# Tuning a nanobody against an HPt domain

Our target was an HPt domain-containing protein from Pseudomonadota.

Target sequence: MDESVIDRAVYAELRDTTGAEFVAELVDTFIEEGPGMLAELRAARVESNAERFRRAAHSLKSNGRTFGAVKLTALAREFELKGLDADPVRDVGGLAALEAEYARAVAELKALRNG

Starting nanobody, numbered sequentially rather than by an antibody scheme: EVQLLESGGGEVQPGGSLRLSCAASGFPLNRYFMSWYRQAPGKQREWVSTISRKGNTLYAESVKGRFTISRDNAKNTLYLQMSSLRAEDTAVYYCAASRFIVIIARNTGPDGYAYWGQGTLVTVKP

This is the structural model for those sequences.
């Protein structure tokens, strides 16, 4: 099954209900704040701070769900549920998958905002 | 210390007006998405309105044309101007703040807000 990076129906409904200007600001905000959310996950892992880790994962999950970023949401949910006990947390490559999916979501959101 | 303090609630006749205030301390509110929520007796807390960091506004369908969200950055205060009030507007009204995207129209409930006020009661007389 070919899963899109952004569920276009979710994004279209968001744009229709909030307007083009508002959704553009939402995309800009996600681009601006996303690196900080990812940095929080990394810092929380280094500090072994489970609460900080879950909060950062929750933020990414919630933002991903808003835009229909299906894979990003699923990855962030997994980190939220498993916390520091998840195998990806102990492996540097684990967070890299989440960061890569964030980058893919940003690229598609930029295209959708501009289209 | 971060605080949100609502005020301006009270009793009003149907068709009347009230202005709610939410004074923010500990952060500049224009760096946040600011929202109003309300909770009627026996119901879940429901979204009313949001003002974005740039000042773009959104409203729940039930309040469009009757309520206006605004802010005064110099006073660090969020407002909700309510007019044409009806009995179904009776509720405790809460303000909430989030730095991140928390969009209420679809799948973000109150879980996405970092800070909440204590609420102010609005009663529209029968």
């Amino acid at each position: 099954m070919d899963e899109s990076v952004i569920d276009r129906a979710v994004y279209a409904e968001l744009r229709d209900t909030t307007g083009a200007e508002f959704v553009a600001e939402l995309v800009d905000t996600f681009i601006e704040e996303g690196p900080g959310m990812l940095a929080e996950l990394r810092a929380a892992r280094v500090e072994s701070n489970a609460e900080r880790f879950r909060r950062a994962a929750h933020s990414l999950k919630s933002n991903g769900r808003t835009f229909g970023a299906v894979k990003l949401t699923a990855l962030a949910r997994e980190f939220e549920l498993k916390g520091l006990d998840a195998d990806p947390v102990r492996d540097v490559g684990g967070l890299a998958a989440l960061e890569a999916e964030y980058a893919r979501a940003v690229a598609e959101l930029k295209a959708l905002r501009n289209g | 210390e971060v605080q949100l303090l609502e005020s301006g609630g009270g009793e009003v006749q149907p068709g009347g007006s009230l202005r709610l205030s939410c004074a923010a301390s500990g952060f500049p509110l224009n760096r946040y998405f600011m929202s109003w929520y309300r909770q009627a007796p026996g119901k879940q807390r429901e979204w009313v309105s949001t003002i974005s960091r740039k000042g773009n506004t959104l409203y729940a369908e039930s309040v469009k044309g009757r309520f206006t969200i605004s802010r005064d950055n110099a006073k660090n205060t969020l407002y909700l101007q309510m007019s044409s009030l009806r009995a179904e507007d009776t509720a405790v009204y809460y303000c909430a703040a989030s730095r991140f995207i928390v969009i209420i129209a679809r799948n973000t409930g109150p879980d996405g807000y970092a800070y909440w006020g204590q609420g102010t009661l609005v009663t529209v007389k029968p």

Every structure and outcome here was predicted by computation, and none was measured.

## 1. p.Lys54Arg + p.Tyr113Asp

We begin with the binder's Lys54, in CDR2, which touched target Glu25 and formed a salt bridge with Asp28. Binder Tyr113, in CDR3, had no steady contact.

The predicted consequence for complex formation was a gain, making this the running best. Arg54 kept lysine's contacts and also lay against target Asp28, while binder Asp111 reached target Ser59. Neither mutation could be credited alone.

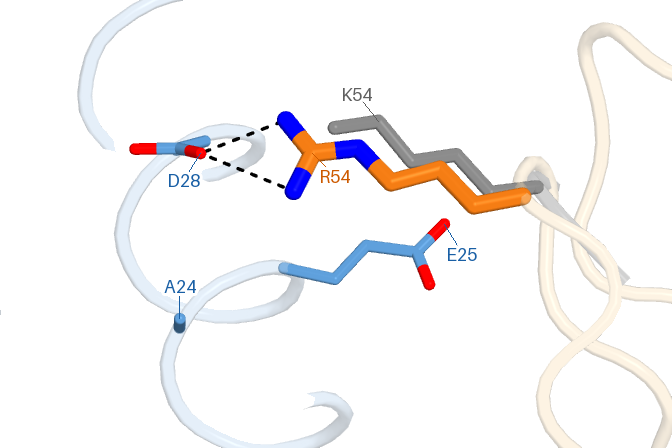
Here is p.Lys54Arg, old side chain gray and new orange, with target Glu25 and Asp28 in blue. Only one of the repeated predictions is pictured each time, with dashes for its possible hydrogen bonds; the text goes by what most predictions agree on, which may be fewer bonds.

## 2. p.Phe33Tyr

In CDR1, Phe33 rested on target Phe22 and Leu26.

The computed verdict was neutral, so phenylalanine stayed. Tyrosine kept both contacts and hydrogen-bonded to target Thr29, perhaps only repaying the cost of taking its hydroxyl out of water.

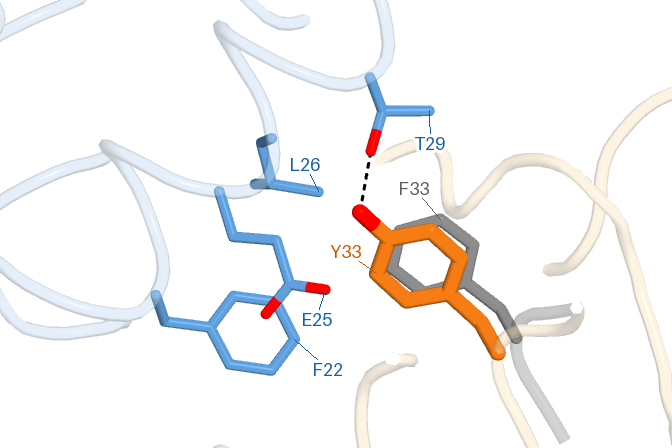
This is p.Phe33Tyr beside target Phe22, Leu26 and Thr29.

## 3. p.Arg106Asn

Over in CDR3, Arg106 only grazed target Thr17.

Predicted binding resembled that of the running best, which stood. Asparagine brushed target Glu13 and Thr17, so there was probably little at stake.

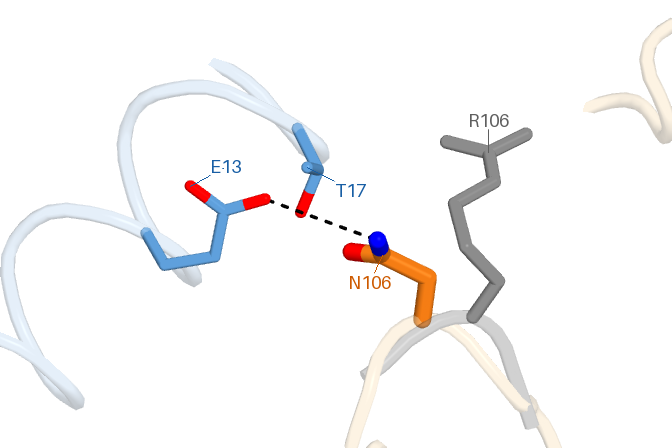
We see p.Arg106Asn near target Glu13 and Thr17.

## 4. p.Leu58Trp

Leu58, in CDR2, sat against target Thr18 and Phe22.

Given tryptophan, the binder was expected to bind worse, so leucine remained. The ring kept both contacts and added target Thr17. Its bulk may have fitted awkwardly, but the contacts did not explain the loss.

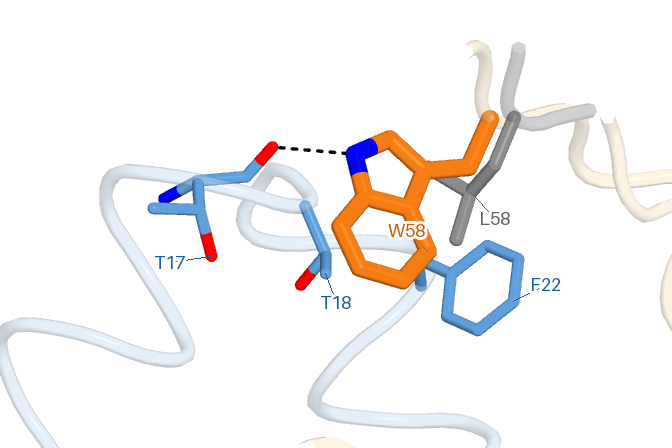
Target Thr17, Thr18 and Phe22 appear with p.Leu58Trp.

## 5. p.Phe100Met

Phe100, in CDR3, lay against target Thr29, Glu33 and Met37.

The modelled effect on binding was favorable, and methionine was carried forward. It held those contacts and reached target Phe30, while binder Ile101 gained target Leu26. A flexible hydrophobic chain plausibly settled against this helical surface better than a rigid ring.

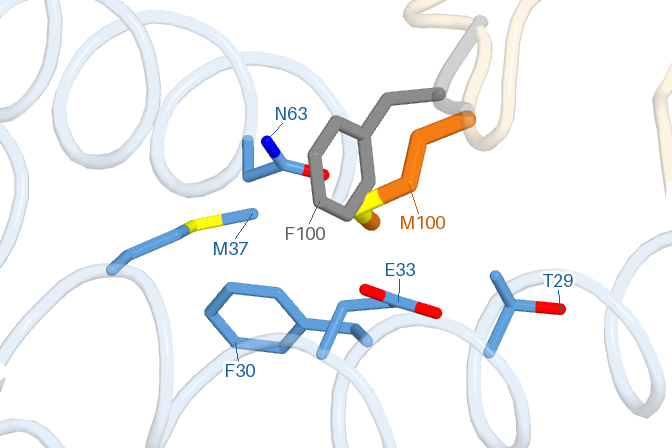
Here is p.Phe100Met among target Thr29, Phe30, Glu33 and Met37.

## 6. p.Arg53Thr + p.Arg54Thr + p.Asn56Thr

All three CDR2 residues hydrogen-bonded to target Glu25, the arginines through backbone bonds. Arg53 and Arg54 also formed salt bridges with target Glu32 and Asp28, respectively.

For complex formation, the prediction was a large loss. Both bridges vanished, and of the three threonines only Thr54 still bonded to Glu25. Removing positive charge opposite an acidic helix was a likely cause.

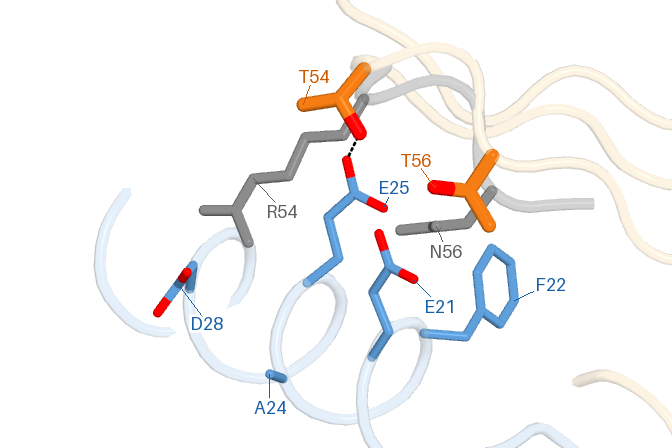
We see p.Arg54Thr + p.Asn56Thr with target Phe22, Glu25 and Asp28.

## 7. p.Arg53His + p.Arg54Lys + p.Arg106Thr

In the running best, these three binder arginines paired with target Glu32, Asp28 and Glu13, in that order.

The computed verdict was a heavy loss. Lys54 kept its bridge, but His53 made only a hydrogen bond to target Thr29, and Thr106 had no steady partner. The two missing charge pairs probably mattered.

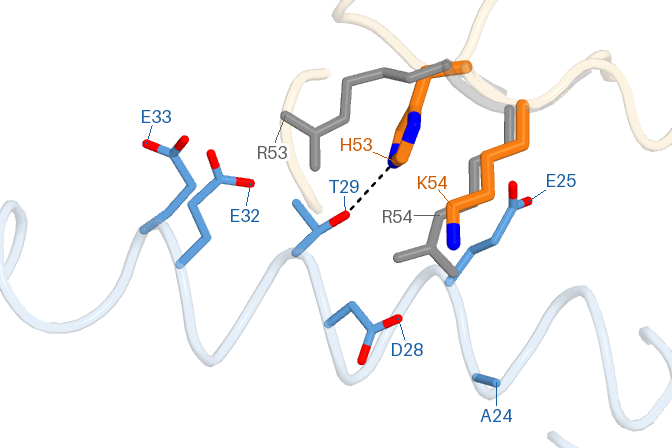
This is p.Arg53His + p.Arg54Lys facing target Asp28, Thr29 and Glu32.

## 8. p.Ile101Leu + p.Gly112Ala

Within CDR3, Ile101 touched target Phe22 and Leu26, and Gly112 skimmed target Ser59.

Modelled binding matched that of the running best, and neither mutation was kept. Leu101 held only Phe22, while Ala112 grazed target His58. Small gains, including binder Phe33 meeting Phe22, may have offset small losses.

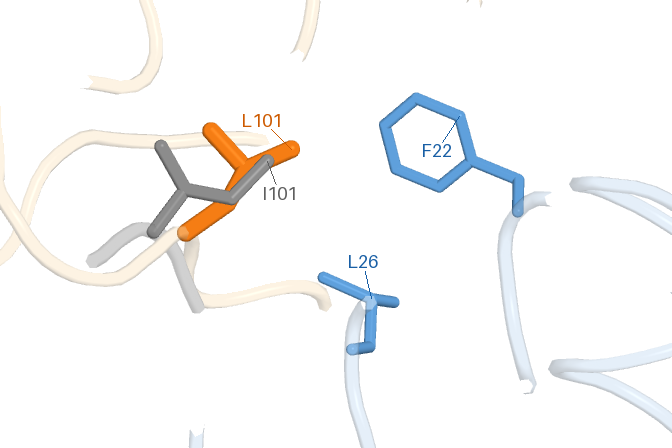
Target Phe22 and Leu26 appear with p.Ile101Leu.

## 9. p.Arg54Tyr + p.Ile104Trp + p.Asp111Tyr

Recall that binder Arg54 paired with target Asp28. In CDR3, Ile104 rested on target Ser62 and Arg65, and Asp111 hydrogen-bonded to target Ser59 and Asn63.

With these aromatics, the binder was expected to bind far worse. Tyr54 swapped the salt bridge for a hydrogen bond, Trp104 lost steady contact, and Tyr111 lay on target His58 and Ser59 without aspartate's bonds. Any of these could have contributed.

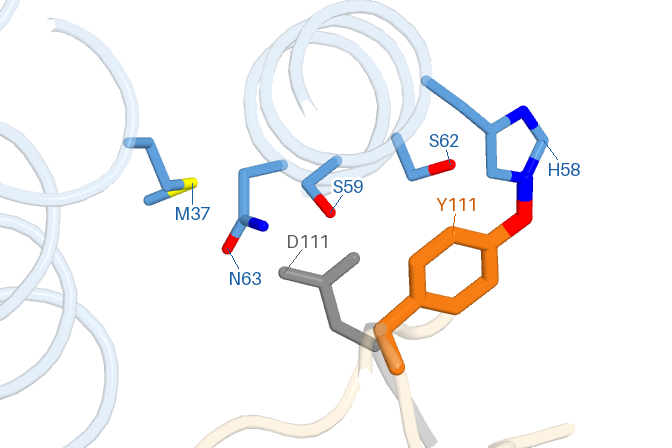
Here is p.Asp111Tyr near target His58, Ser59 and Asn63.

## 10. p.Phe33Tyr + p.Gly112Ala

Two familiar mutations met in this candidate. Binder Phe33 now touched target Leu26 and Thr29, while binder Gly112 just reached target Ser59.

The predicted effect on binding was negligible, and the running best stood. Tyr33 again bonded to Thr29, but binder Asp111 lost its bond to target Asn63, possibly an even trade.

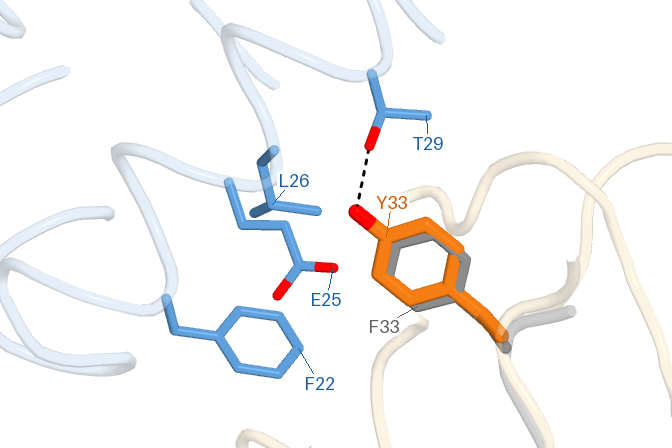
We see p.Phe33Tyr with target Phe22, Leu26 and Thr29.

## 11. p.Phe33Ile + p.Ser52Thr + p.Arg53Thr

Binder Phe33 rested on target Leu26 and Thr29. In CDR2, Ser52 touched target Phe22, Arg53 paired with target Glu32, and both hydrogen-bonded to target Glu25.

The modelled consequence for the complex was a large loss. The binder shifted, Ile33 held only Thr29, and neither threonine made steady contact. The original trio may have anchored the binder's orientation.

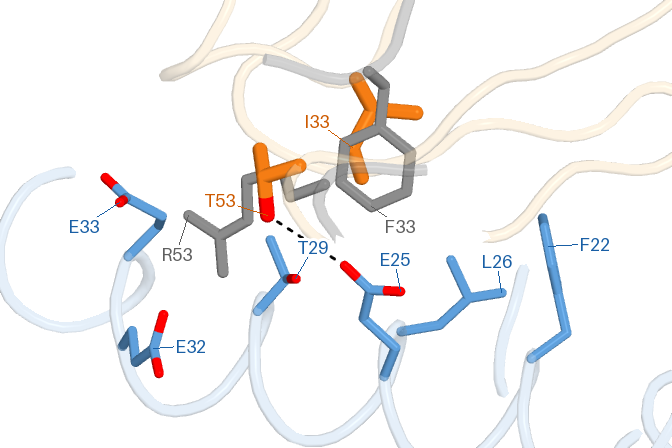
This is p.Phe33Ile + p.Arg53Thr beside target Leu26, Thr29 and Glu32.

## 12. p.Arg53Phe + p.Met100Ser + p.Asp111Gln

Binder Arg53 paired with target Glu32; binder Met100 contacted target Thr29, Phe30, Glu33 and Met37; and binder Asp111 bonded to target Ser59 and Asn63.

The predicted verdict was a steep loss. Phe53 lay on Thr29 and Glu33, while Ser100 and Gln111 merely brushed target Ser62 and His58, respectively. Giving up charge pairing, hydrophobic packing and hydrogen bonds together was probably too costly.

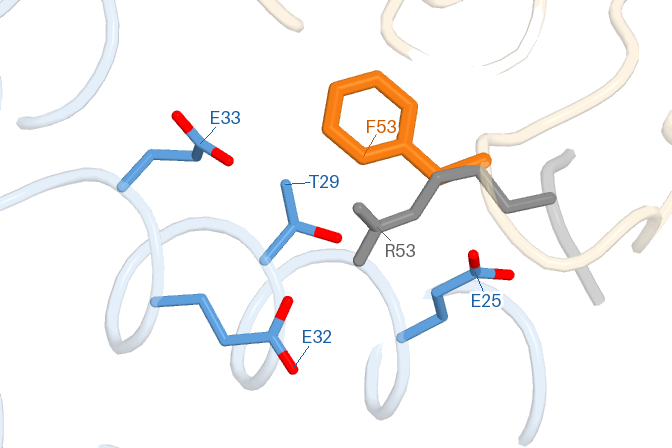
Target Thr29, Glu32 and Glu33 appear with p.Arg53Phe.

## 13. p.Val102Ile + p.Asn107Val + p.Gly112Ala

This candidate changed only CDR3. Val102 sat on target Ser62 and Asn63, Asn107 had no steady partner, and Gly112 skimmed target Ser59.

Predicted binding surpassed that of the running best, and all three mutations were carried forward. Ile102 kept valine's partners, Val107 stayed unengaged, and Ala112 grazed target His58. Isoleucine may have filled more space, or the loop settled differently; the contacts left the cause open.

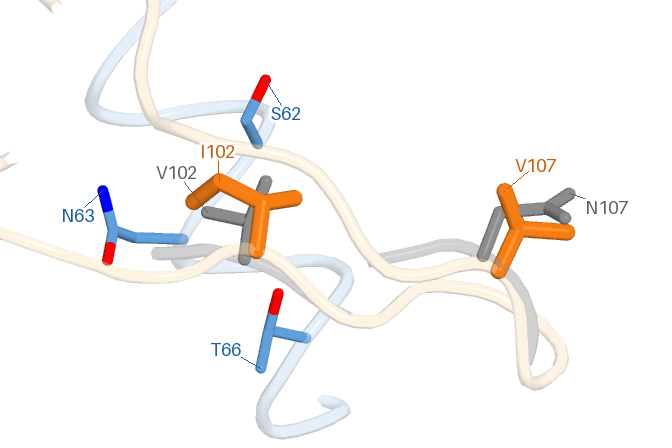
Here is p.Val102Ile + p.Asn107Val with target Ser62, Asn63 and Thr66.

## 14. p.Ile102Asp

The binder's new Ile102 leaned on target Ser62 and Asn63.

Given aspartate, the binder was predicted to bind far worse. Asp102 hydrogen-bonded to Ser62 but lost the packing, and its neighbors Ile103 and Ile104 lost their holds on target Thr66 and Arg65. Even against polar residues, this position apparently preferred a nonpolar side chain.

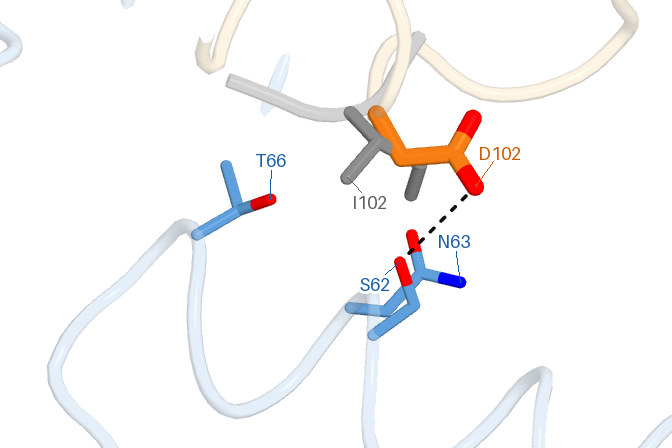
We see p.Ile102Asp beside target Ser62, Asn63 and Thr66.

## 15. p.Arg54Lys + p.Asn56Phe + p.Ile101Thr

Binder Arg54 engaged target Glu25 and Asp28. Binder Asn56 touched target Glu21 and Phe22 and bonded to Glu25, while binder Ile101 now only brushed target Phe22, Leu26 and Thr66.

The computed effect on binding was unfavorable. Lys54 kept the salt bridge and Thr101 met Phe22, but Phe56 could not supply asparagine's hydrogen bond, and binder Arg53 lost a bridge to target Glu33. Those polar losses plausibly contributed.

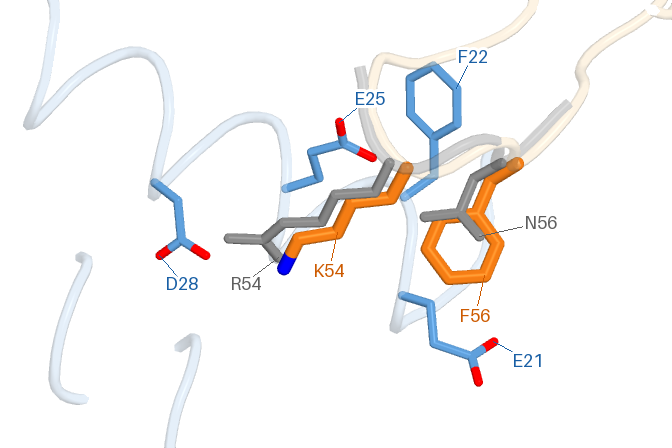
This is p.Arg54Lys + p.Asn56Phe near target Glu21, Phe22, Glu25 and Asp28.

## 16. p.Arg54Lys

Now take lysine alone. Binder Arg54 touched target Glu25 and formed a salt bridge with Asp28.

For complex formation, the prediction was essentially no difference, so arginine stayed. Lysine held Glu25 but not Asp28, suggesting that this bridge was dispensable here. It also hinted that p.Tyr113Asp mattered in the first candidate, although the background had since changed.

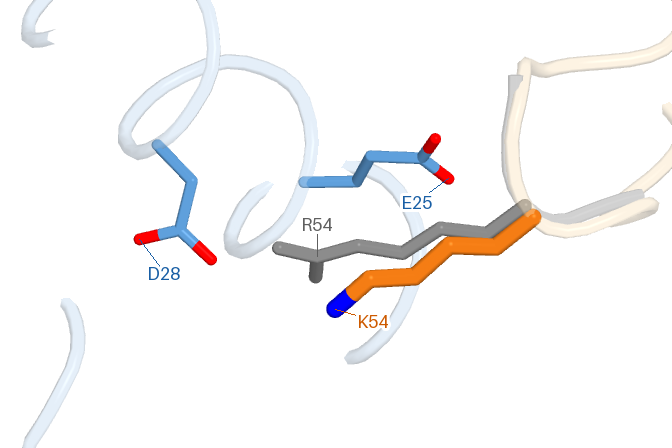
Target Glu25 and Asp28 appear with p.Arg54Lys.

## 17. p.Ser52Met + p.Ile102Gln

Binder Ser52 touched target Phe22 and hydrogen-bonded to Glu25, while binder Ile102 rested on target Ser62 and Asn63.

The modelled verdict was a large loss. Met52 spread across target Phe22, Glu25 and Leu26 without the bond, and Gln102 kept only Ser62. Binder Ile103 and Ile104 again lost contacts, suggesting that polarity at 102 unsettled the loop, though methionine may have shared the blame.

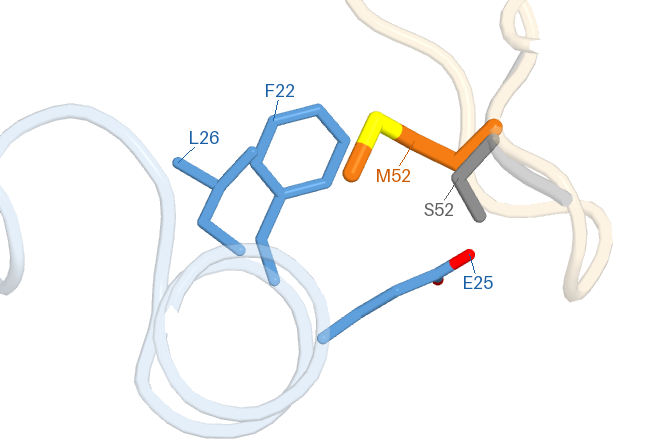
Here is p.Ser52Met against target Phe22, Glu25 and Leu26.

## 18. p.Phe33Leu + p.Thr50Glu + p.Ile104Pro

Binder Phe33 covered target Phe22, Leu26 and Thr29. Thr50, in CDR2, grazed Phe22, and binder Ile104 leaned on target Arg65.

Predicted binding trailed far behind the running best. The binder moved, leaving Leu33 and Glu50 skimming Phe22, and Pro104 on Leu26. The lost ring, an acid near an acidic helix and proline's constrained backbone were all possible causes.

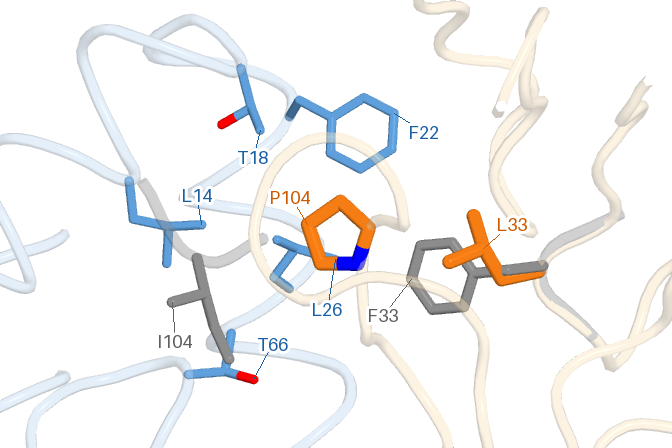
We see p.Phe33Leu + p.Ile104Pro near target Phe22 and Leu26, with the old binder overlaid on the new pose.

## What the predictions favored

Candidate 13 was the overall best, carrying p.Lys54Arg + p.Phe100Met + p.Val102Ile + p.Asn107Val + p.Gly112Ala + p.Tyr113Asp. It was predicted to bind far better than the start, with a confidently modelled interface.

Final sequence: EVQLLESGGGEVQPGGSLRLSCAASGFPLNRYFMSWYRQAPGKQREWVSTISRRGNTLYAESVKGRFTISRDNAKNTLYLQMSSLRAEDTAVYYCAASRMIIIIARVTGPDADAYWGQGTLVTVKP

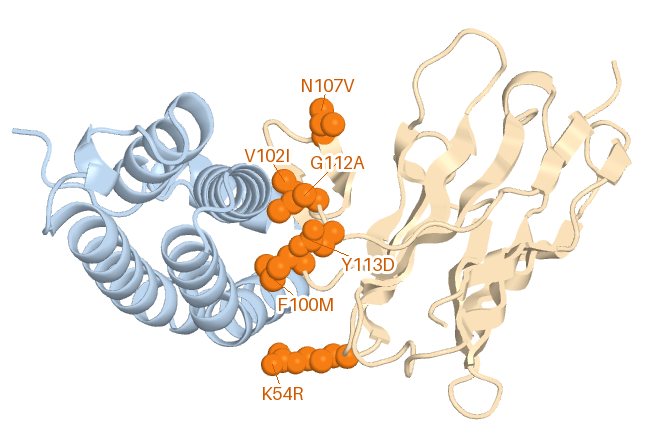
The whole final complex shows the target in pale blue, the binder in pale orange and the mutated side chains as orange spheres.

So what did this target want? Opposite its acidic Glu25, Asp28, Glu32 and Glu33, the predictions favored a binder with small hydrogen-bond donors at 52 and 56, arginine at 53, and either arginine or lysine at 54. Much of that evidence came from combined mutations.

For packing, they favored an aromatic ring at binder position 33, leucine over tryptophan at 58, flexible methionine at 100, and branched hydrophobic side chains at 102 and 104. Binder Arg99 and Ile103 also held the target but were never varied, and binder Arg106 ended up paired with target Glu13.

The predictions argued against stripping positive charge from CDR2, putting polar residues at 102, or trading hydrogen bonds for bulk. Touching more of the target was not, by itself, enough.